# Side-chain replacements in a minibinder for a DUF600 family protein

The target is a DUF600 family protein from Micrococcales, or possibly one domain of it.

Target sequence: MSEPSGLFAEQEAFNTVGSILFGLLVDGDERIEYRSSMTVAGVASKVMAFNPAGRLEAPSGRYNTPDTPYALDRAFKVLRQACYRPGAGTWFSVLVVVQASGAASVEYNYDREVDFSLGGIDPISYVTDQEKFPRNVDQQPEWLKLRLAEGRARLAARDK

Starting binder sequence: SKNDLTYMIIDGLRFEVKGNTLYVKDEDGYPLIKKERSKYAKMSDEELIKLFIEVAEAYLAANR

Structure prediction before any mutation:
């Protein structure tokens, strides 16, 4: 079954993500920042609900770590699919910020290598991702070409 | 340093550390593994990522 994509699908999927994140805010929270790195096979996420009374501290302020519902993971899968551009793939990391006012913003990373969360991820996961969200070779940054070559070599070794 | 990593998903498994407790949950949120160790609260993000990958590999190998 083909998944919806394009401008309306992207906006609808982002609205769903934003609504779920907005629902995680509690009294005193100023905003929530959701950062993650994703492939089809894996997600690594850092979620911060900024609050002056937060238990944790970052350079940008105090925060708490909210529990995230599994519906959020599913909503990001839909968003990642909706952001797919034929021949150019989809993004590998995302920052979503939801303010207590209800304002929401998103930043996608299509081309820069994610460092902290996926540095240890099996390169086969990038091969699987390339199969589902293909990029033409001229749309593959060099780091991605290296990971794909590693993953293909590992797949070939497993088949022997 | 202290961990900022909230969770990871690896091949349908969700990994979280809250305080001294490691949780591994399925895609519907049911706990599959719960382990308590004092070291978990002190692990850096890099250490947690390595732990989660190792546990995922062991779990999936044992359950295939």
């Amino acid at each position: 079954m083909s998944e919806p994509s394009g401008l309306f699908a992207e906006q609808e999927a982002f609205n769903t993500v934003g609504s779920i994140l907005f629902g995680l805010l509690v009294d005193g929270d100023e905003r929530i920042e959701y950062r993650s790195s994703m492939t089809v096979a894996g997600v690594a996420s850092k979620v911060m609900a900024f609050n002056p009374a937060g238990r944790l501290e970052a350079p940008s302020g105090r925060y708490n770590t909210p529990d995230t519902p599994y519906a959020l993971d599913r909503a990001f899968k839909v968003l990642r699919q909706a952001c797919y551009r034929p021949g150019a793939g989809t993004w590998f990391s995302v920052l979503v910020v939801v303010q207590a006012s209800g304002a929401a913003s998103v930043e996608y990373n299509y081309d820069r290598e994610v460092d902290f969360s996926l540095g240890g991820i099996d390169p086969i996961s990038y091969v699987t991702d390339q199969e589902k969200f293909p990029r033409n070779v001229d749309q593959q940054p060099e780091w991605l070409k290296l990971r794909l070559a590693e993953g293909r070599a590992r797949l070939a070794a497993r088949d022997k | 340093s202290k961990n900022d990593l909230t969770y990871m998903i690896i091949d349908g498994l969700r990994f979280e550390v809250k305080g001294n407790t490691l949780y591994v949950k399925d895609e519907d949120g049911y706990p599959l593994i719960k382990k308590e160790r004092s070291k978990y609260a002190k692990m850096s993000d890099e250490e947690l990522i390595k732990l989660f990958i190792e546990v995922a590999e062991a779990y999936l190998a044992a359950n295939r």

All structures and outcomes described here are computed predictions, and none has been checked by experiment.

1. Arg14Gln changes a residue in the binder's second strand that hydrogen-bonds to target Thr68, rests against Tyr70 and forms a salt bridge with Asp73. The mutant scores below the parent sequence, the best design so far, and is set aside. It has no reliable placement on the target. Glutamine is shorter and uncharged, so losing the salt bridge is a likely cause.

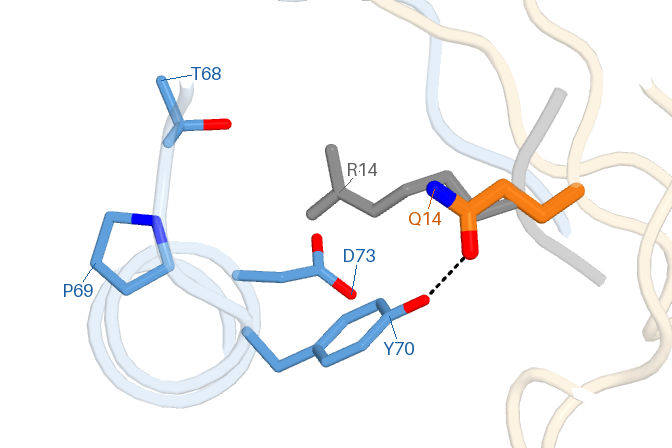
Arg14Gln beside target Thr68, Tyr70 and Asp73, with the old side chain in gray, the new one in orange and target residues in blue. In every panel, a dashed line is a polar contact in that particular model; the description keeps to bonds found in a majority of the models.

2. Tyr40Phe removes a hydroxyl from a residue in the binder's first helix that makes no consistent contact with the target. The replacement is predicted to boost binding and joins the parent sequence. Phe40 also stays off the target. Elsewhere, binder Arg14 gains a hydrogen bond to the backbone of target Thr68 and binder Asp45 pairs with target Lys46, although binder Glu16 approaches the like-charged target Asp67. Any benefit is presumably indirect.

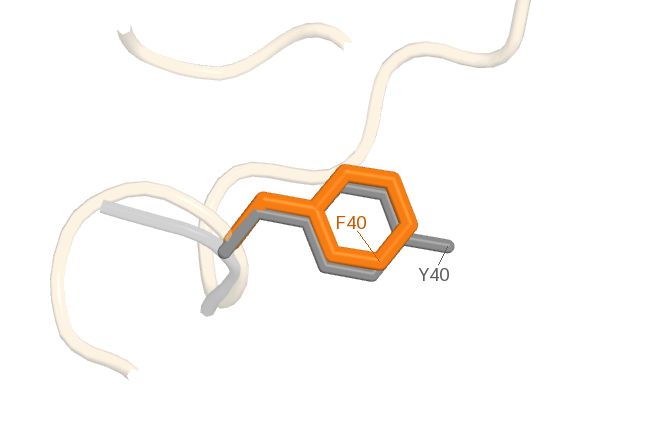
Tyr40Phe, with no target residue near enough to be drawn.

3. Thr6Arg/Tyr7Phe alters two neighbors in the binder's first strand, both with backbone hydrogen bonds to target Ser45. Thr6 also lies against target Lys46 and Val47 and bonds to the latter's backbone, while Tyr7 hydrogen-bonds to target Tyr34, Ser45 and Asp73. The pair is predicted to be highly damaging and is dropped. No dependable complex emerges. Phenylalanine lacks the hydrogen-bonding hydroxyl, and arginine brings bulk and positive charge near target Lys46, but their effects cannot be separated.

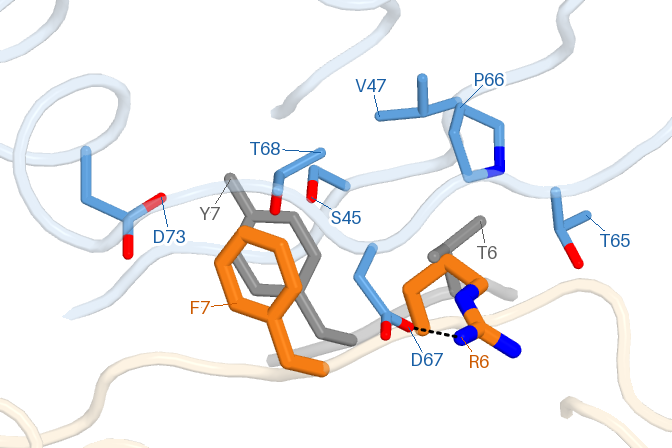
Thr6Arg/Tyr7Phe among target Ser45, Val47, Thr65, Thr68 and Asp73.

4. Glu27Arg reverses the charge of a binder loop residue that grazes target Tyr70. This mutant is a poorer predicted binder, so Glu27 stays. The arginine settles against the Tyr70 ring, and binder Glu16 is no longer close to target Asp67, but binder Tyr7 loses its packing with target Tyr34 and a hydrogen bond to Ser45. Those losses may outweigh the gains.

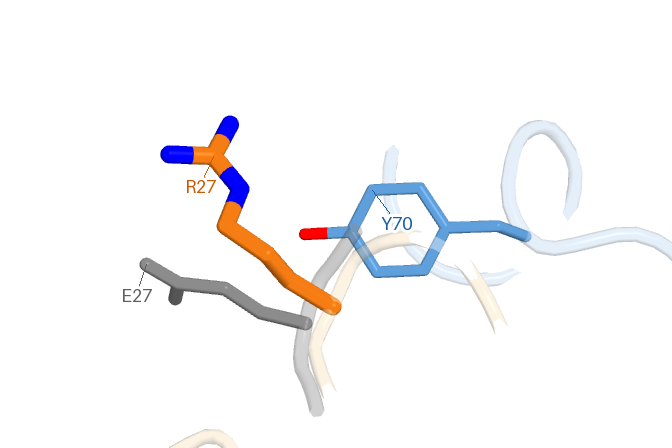
Glu27Arg next to target Tyr70.

5. Asn3Arg/Asp4Glu lengthens two side chains early in the binder's first strand. Asn3 has no lasting target contact, while Asp4 touches target Lys46 and hydrogen-bonds to Tyr63. The mutant scores far above the parent sequence and takes its place.

The binder now sits differently on the target. Its Arg3 forms a salt bridge with target Asp29, pairs backbones with Ala49 and lies against Ala49, Asn64 and Pro66. Its Glu4 forms a salt bridge with target Lys46, contacts Arg62 and pairs backbones with Gly61. Binder Ser1 engages target Asn51, Gly54 and Leu56, while binder Thr6 gives up target Ser45 and Val47. The two complementary charges probably anchor an arrangement that brings the binder's N-terminus into use, though this mutant cannot divide the credit between them.

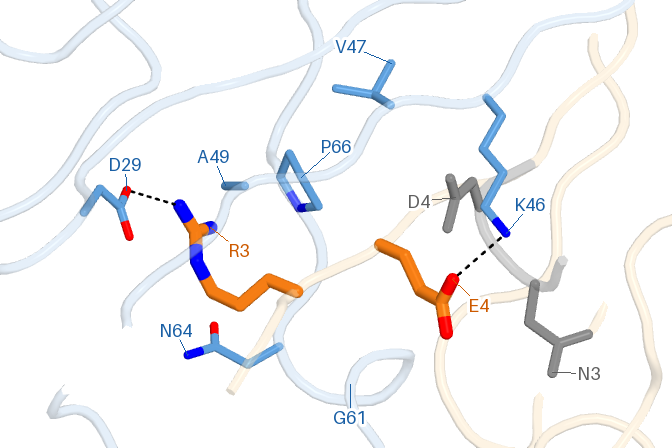
Asn3Arg/Asp4Glu with target Asp29, Lys46, Ala49, Gly61, Asn64 and Pro66, the old binder overlaid on the new pose.

6. Glu4Trp puts a large aromatic ring in place of the binder glutamate that contacts target Lys46, Gly61 and Arg62. It is predicted to diminish binding sharply and is not kept. Trp4 lies against target Ser45 and Lys46, with a backbone hydrogen bond to the latter. The binder shifts, its Thr6 regaining earlier bonds and its Ser1 losing its hold. Extra surface apparently cannot substitute for a well-placed negative charge.

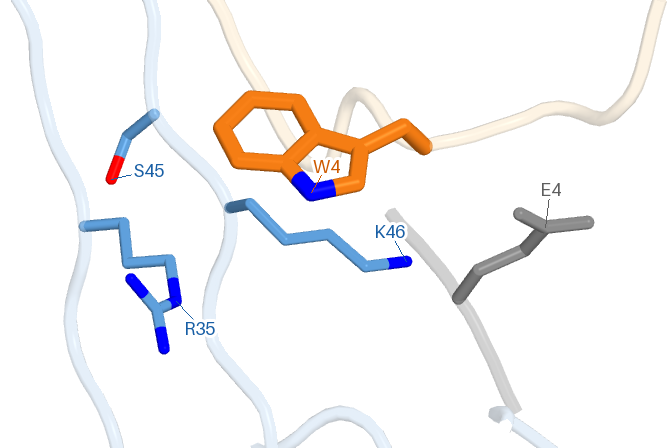
Glu4Trp with target Arg35, Ser45 and Lys46, the old binder overlaid on the new pose.

7. Leu48Phe enlarges a residue in the binder's second helix that only brushes target Arg62. The result is a much poorer predicted binder, and leucine is retained. Phe48 finds no regular partner on the target. Target Lys46 trades its salt bridge with binder Asp45 for one with binder Glu46, and binder Ser1 leaves target Leu56. The ring may change how the helix sits and so displace its acidic residues.

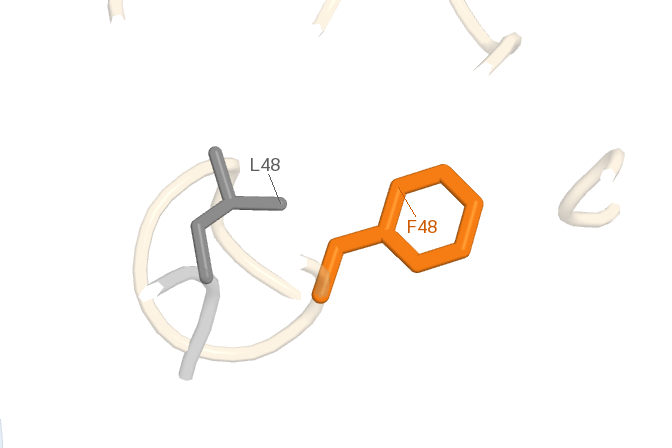
Leu48Phe, with the old binder overlaid on the new pose and no target residue in range.

8. Tyr7Lys replaces the first-strand binder tyrosine that pairs backbones with target Ser45, lies against Ser45 and Asp73, and hydrogen-bonds to Asp73. The mutant scores far below the parent sequence and is discarded. Its position on the target is uncertain. Although lysine could in principle pair with the aspartate, the site seems to prefer a hydroxyl held on a rigid ring, which would also fit the result for Thr6Arg/Tyr7Phe.

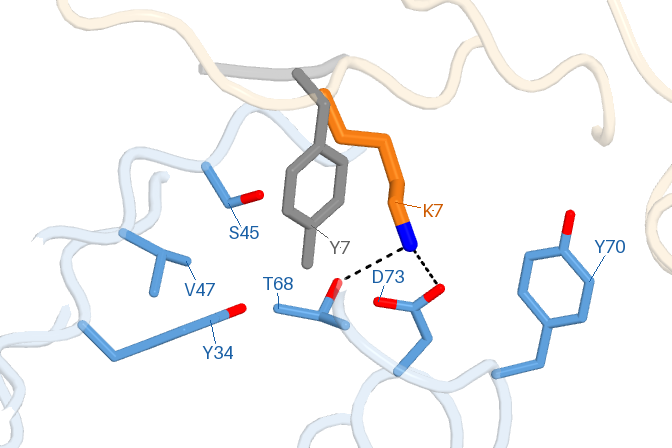
Tyr7Lys among target Tyr34, Ser45, Val47, Tyr70 and Asp73.

9. Glu4Leu puts a branched hydrocarbon where the binder's glutamate forms a salt bridge with target Lys46 and touches Arg62. Predicted binding is greatly diminished, leaving the parent sequence unchanged. No trustworthy bound arrangement is found. Like tryptophan, leucine offers these basic target residues no opposite charge, which probably contributes to both results.

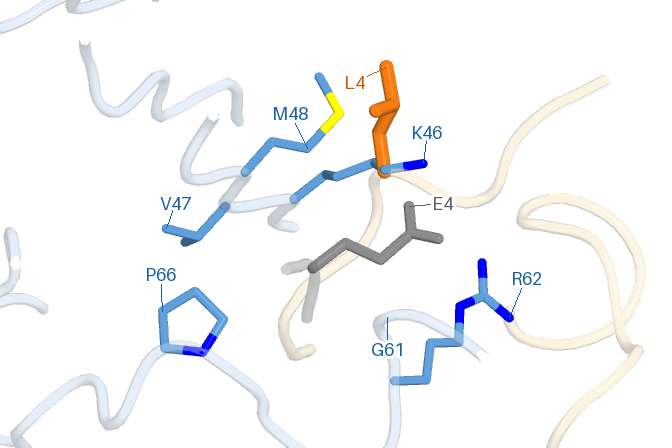
Glu4Leu laid onto the earlier design's pose, near target Lys46, Gly61 and Arg62.

10. Leu48Pro changes the binder's second helix at its light contact with target Arg62. This replacement is predicted to be severely damaging and is rejected. The mutant cannot be placed with confidence. Proline lacks the amide hydrogen that a helix uses, so disturbance of the binder's own fold is a likelier cause than the loss of one marginal contact.

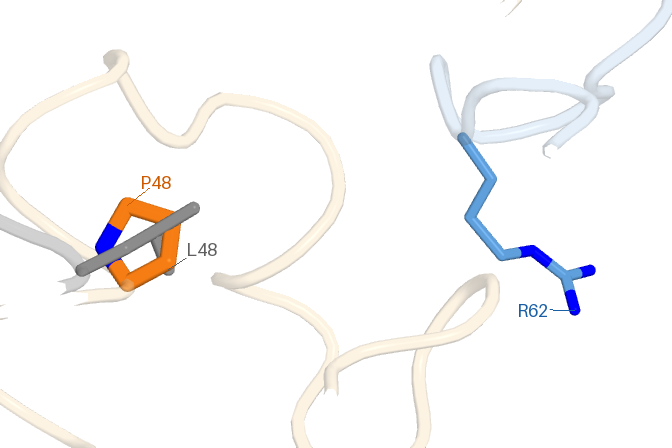
Leu48Pro near target Arg62.

11. Arg3Glu reverses the charge of the binder residue that pairs with target Asp29 and lies along Ala49, Asn64 and Pro66. The mutant is a far poorer predicted binder, so Arg3 remains. In a shifted complex, Glu3 merely skims target Lys46, binder Ser1 loses its contacts, and binder Thr6 returns to target Ser45 and Val47. An acid cannot pair with Asp29 and may be repelled by it, which would release the N-terminus.

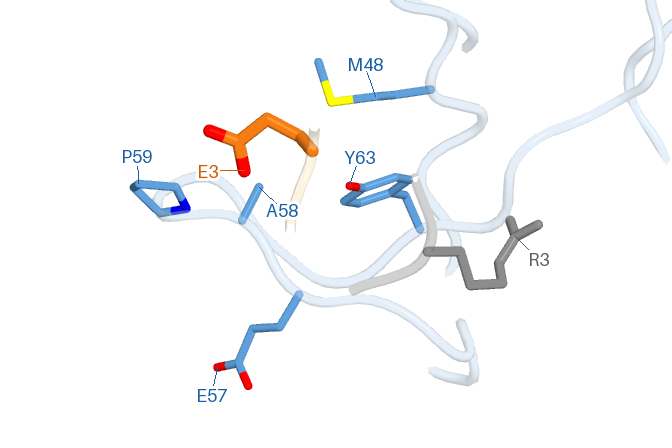
Arg3Glu with target Met48, Glu57, Pro59 and Tyr63, the old binder overlaid on the new pose.

12. Arg3Tyr exchanges the same binder arginine, the partner of target Asp29, for a neutral aromatic residue. It scores far below the parent sequence and is not carried forward. Tyr3 makes no persistent target contact, and the binder again shifts so that its Thr6 engages while its Ser1 lets go. Since a neutral residue also fares badly, the position probably needs arginine's charge and reach, beyond simply avoiding repulsion.

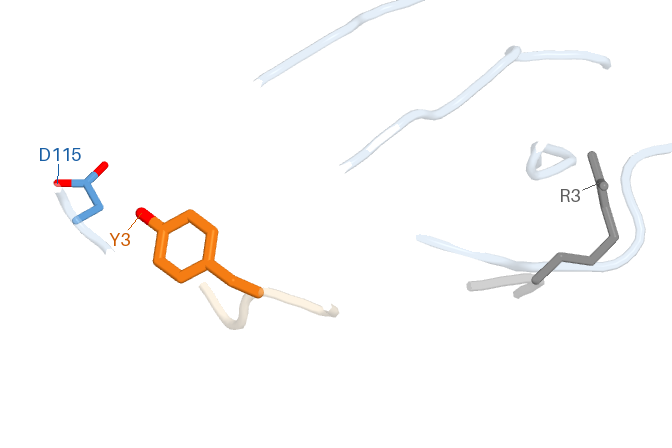
Arg3Tyr with target Asp115, the old binder overlaid on the new pose.

13. Leu48Trp places an indole ring at the binder helix position that lightly touches target Arg62. It is predicted to diminish binding greatly, and the parent sequence stands. Trp48 has no stable target contact. Binder Tyr7 and Asp11 gain hydrogen bonds to target Tyr34 and Ala41, respectively, but target Lys46 again passes from binder Asp45 to Glu46. Together with phenylalanine and proline, this suggests that leucine matters mainly for the shape and seating of its helix.

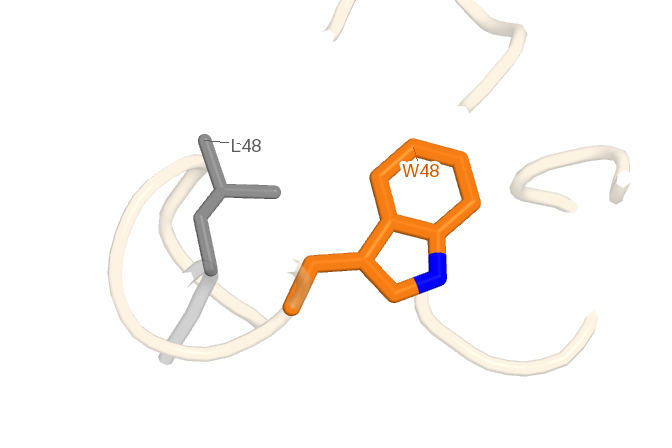
Leu48Trp, with the old binder overlaid on the new pose and no target residue close enough to show.

14. Lys2Val shortens a first-strand binder residue that lies against target Met48 and Phe50. The replacement is predicted to be advantageous and enters the parent sequence. Val2 touches the same two residues, so new contacts do not explain the gain. A plausible reading is that valine suits this nonpolar patch better than a charged side chain does, and that its β-branching favors a strand.

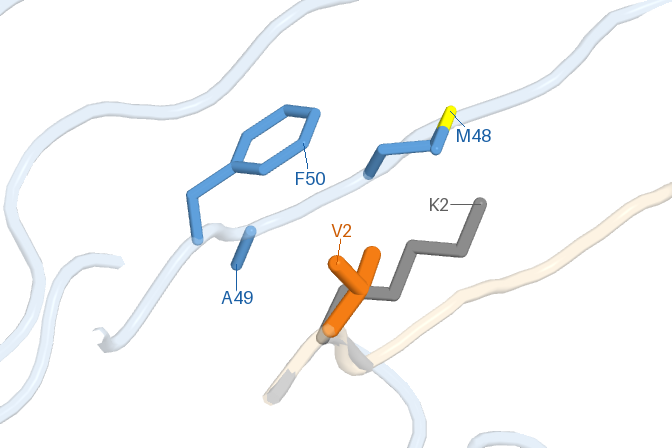
Lys2Val against target Met48, Ala49 and Phe50.

15. Glu27Asn makes the binder loop residue at the edge of target Tyr70 shorter and neutral. The change is predicted to be tolerated, scoring about level with the parent sequence, which keeps Glu27. Asn27 makes the same glancing contact. Negative charge seems dispensable here, although the arginine mutant shows that not every side chain fits equally well.

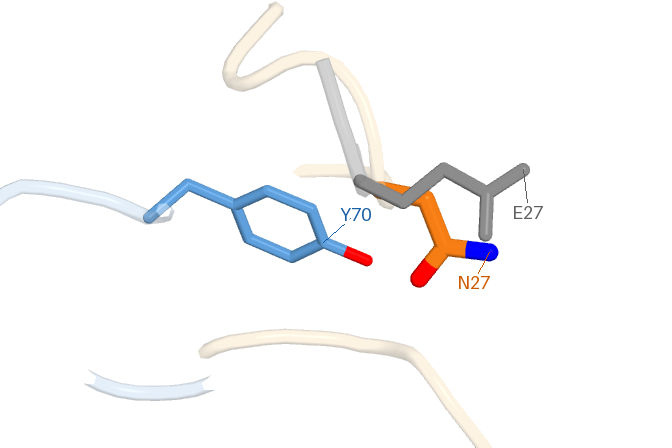
Glu27Asn next to target Tyr70.

16. Ile9Phe/Arg14His alters the binder's first and second strands together. Ile9 pairs backbones with target Val43 and nestles against Val43 and Asp73, while Arg14 engages target Thr68, Tyr70 and Asp73. The mutant scores far below the parent sequence and is dropped. Phe9 keeps only the backbone bond and His14 only the Tyr70 contact, and binder Lys18 loses its salt bridge to target Asp67. Lost packing and lost polar bonds may both contribute, in unknown shares.

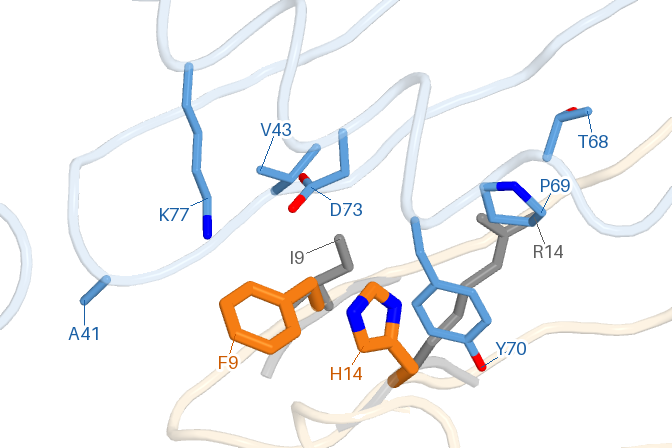
Ile9Phe/Arg14His among target Val43, Thr68, Tyr70 and Asp73.

17. Met8His replaces the first-strand binder methionine that covers target Ala44. The prediction is for much diminished binding, so methionine is kept. The mutant has no well-defined position on the target. A flexible, nonpolar chain probably fits over the alanine methyl group better than a rigid, polar ring can.

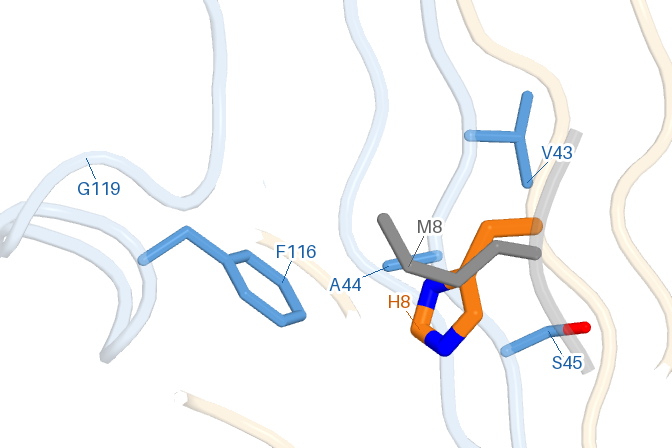
Met8His near target Val43, Ala44, Ser45 and Phe116.

18. Glu4Asp restores the binder's original residue, keeping the charge but trimming one methylene from the side chain that meets target Lys46 and Arg62. This mutant is a much poorer predicted binder and is not adopted. Asp4 makes only a backbone hydrogen bond to target Lys46, and as the binder shifts, its Ser1 loses target Asn51 and Gly54. Length therefore seems to matter as well as charge, and binder Arg3 does not hold the arrangement without Glu4.

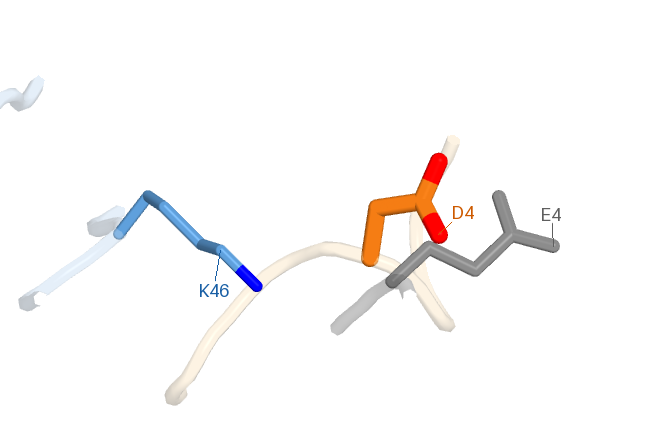
Glu4Asp with target Lys46, the old binder overlaid on the new pose.

The best design overall is mutant 14, which carries Lys2Val/Asn3Arg/Asp4Glu/Tyr40Phe. It scores far above the starting design, and its interface is predicted with confidence.

Final binder sequence: SVRELTYMIIDGLRFEVKGNTLYVKDEDGYPLIKKERSKFAKMSDEELIKLFIEVAEAYLAANR

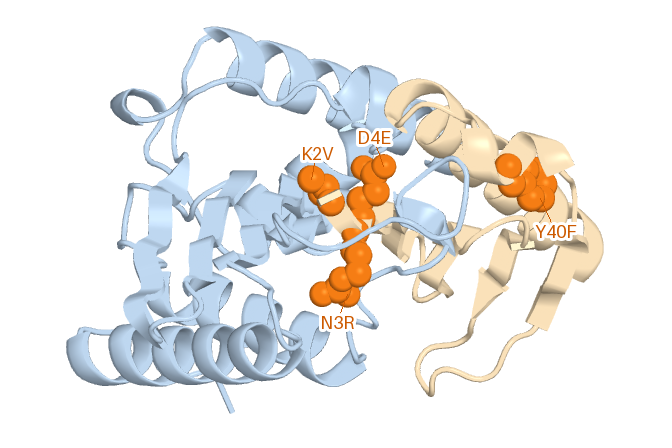
The whole final complex, with the target in pale blue, the binder in pale orange and side chains that differ from the start as orange spheres.

The predictions favor a binder whose first strand runs along a target strand, with binder positions 1, 3, 5, 7 and 9 making backbone hydrogen bonds to target Asn51, Ala49, Val47, Ser45 and Val43. Two long, charged binder side chains appear to set this alignment: arginine at 3 for target Asp29, and glutamate at 4 for target Lys46. The same binder strand does best with valine at 2 against target Met48 and Phe50, methionine at 8 over target Ala44, and tyrosine at 7 bonding to target Asp73. Binder Arg14 supplies a positive partner for that aspartate, and binder Ile9 packs beside it, though Ile9 is never varied alone.

In the binder's helices, the predictions prefer phenylalanine to tyrosine at 40, and they favor leucine at 48, which may keep Asp45 facing target Lys46 and Arg62. They argue against glutamate or tyrosine at binder position 3, a shorter or uncharged residue at 4, lysine at 7, histidine at 8, glutamine at 14, arginine at 27, and an aromatic residue or proline at 48.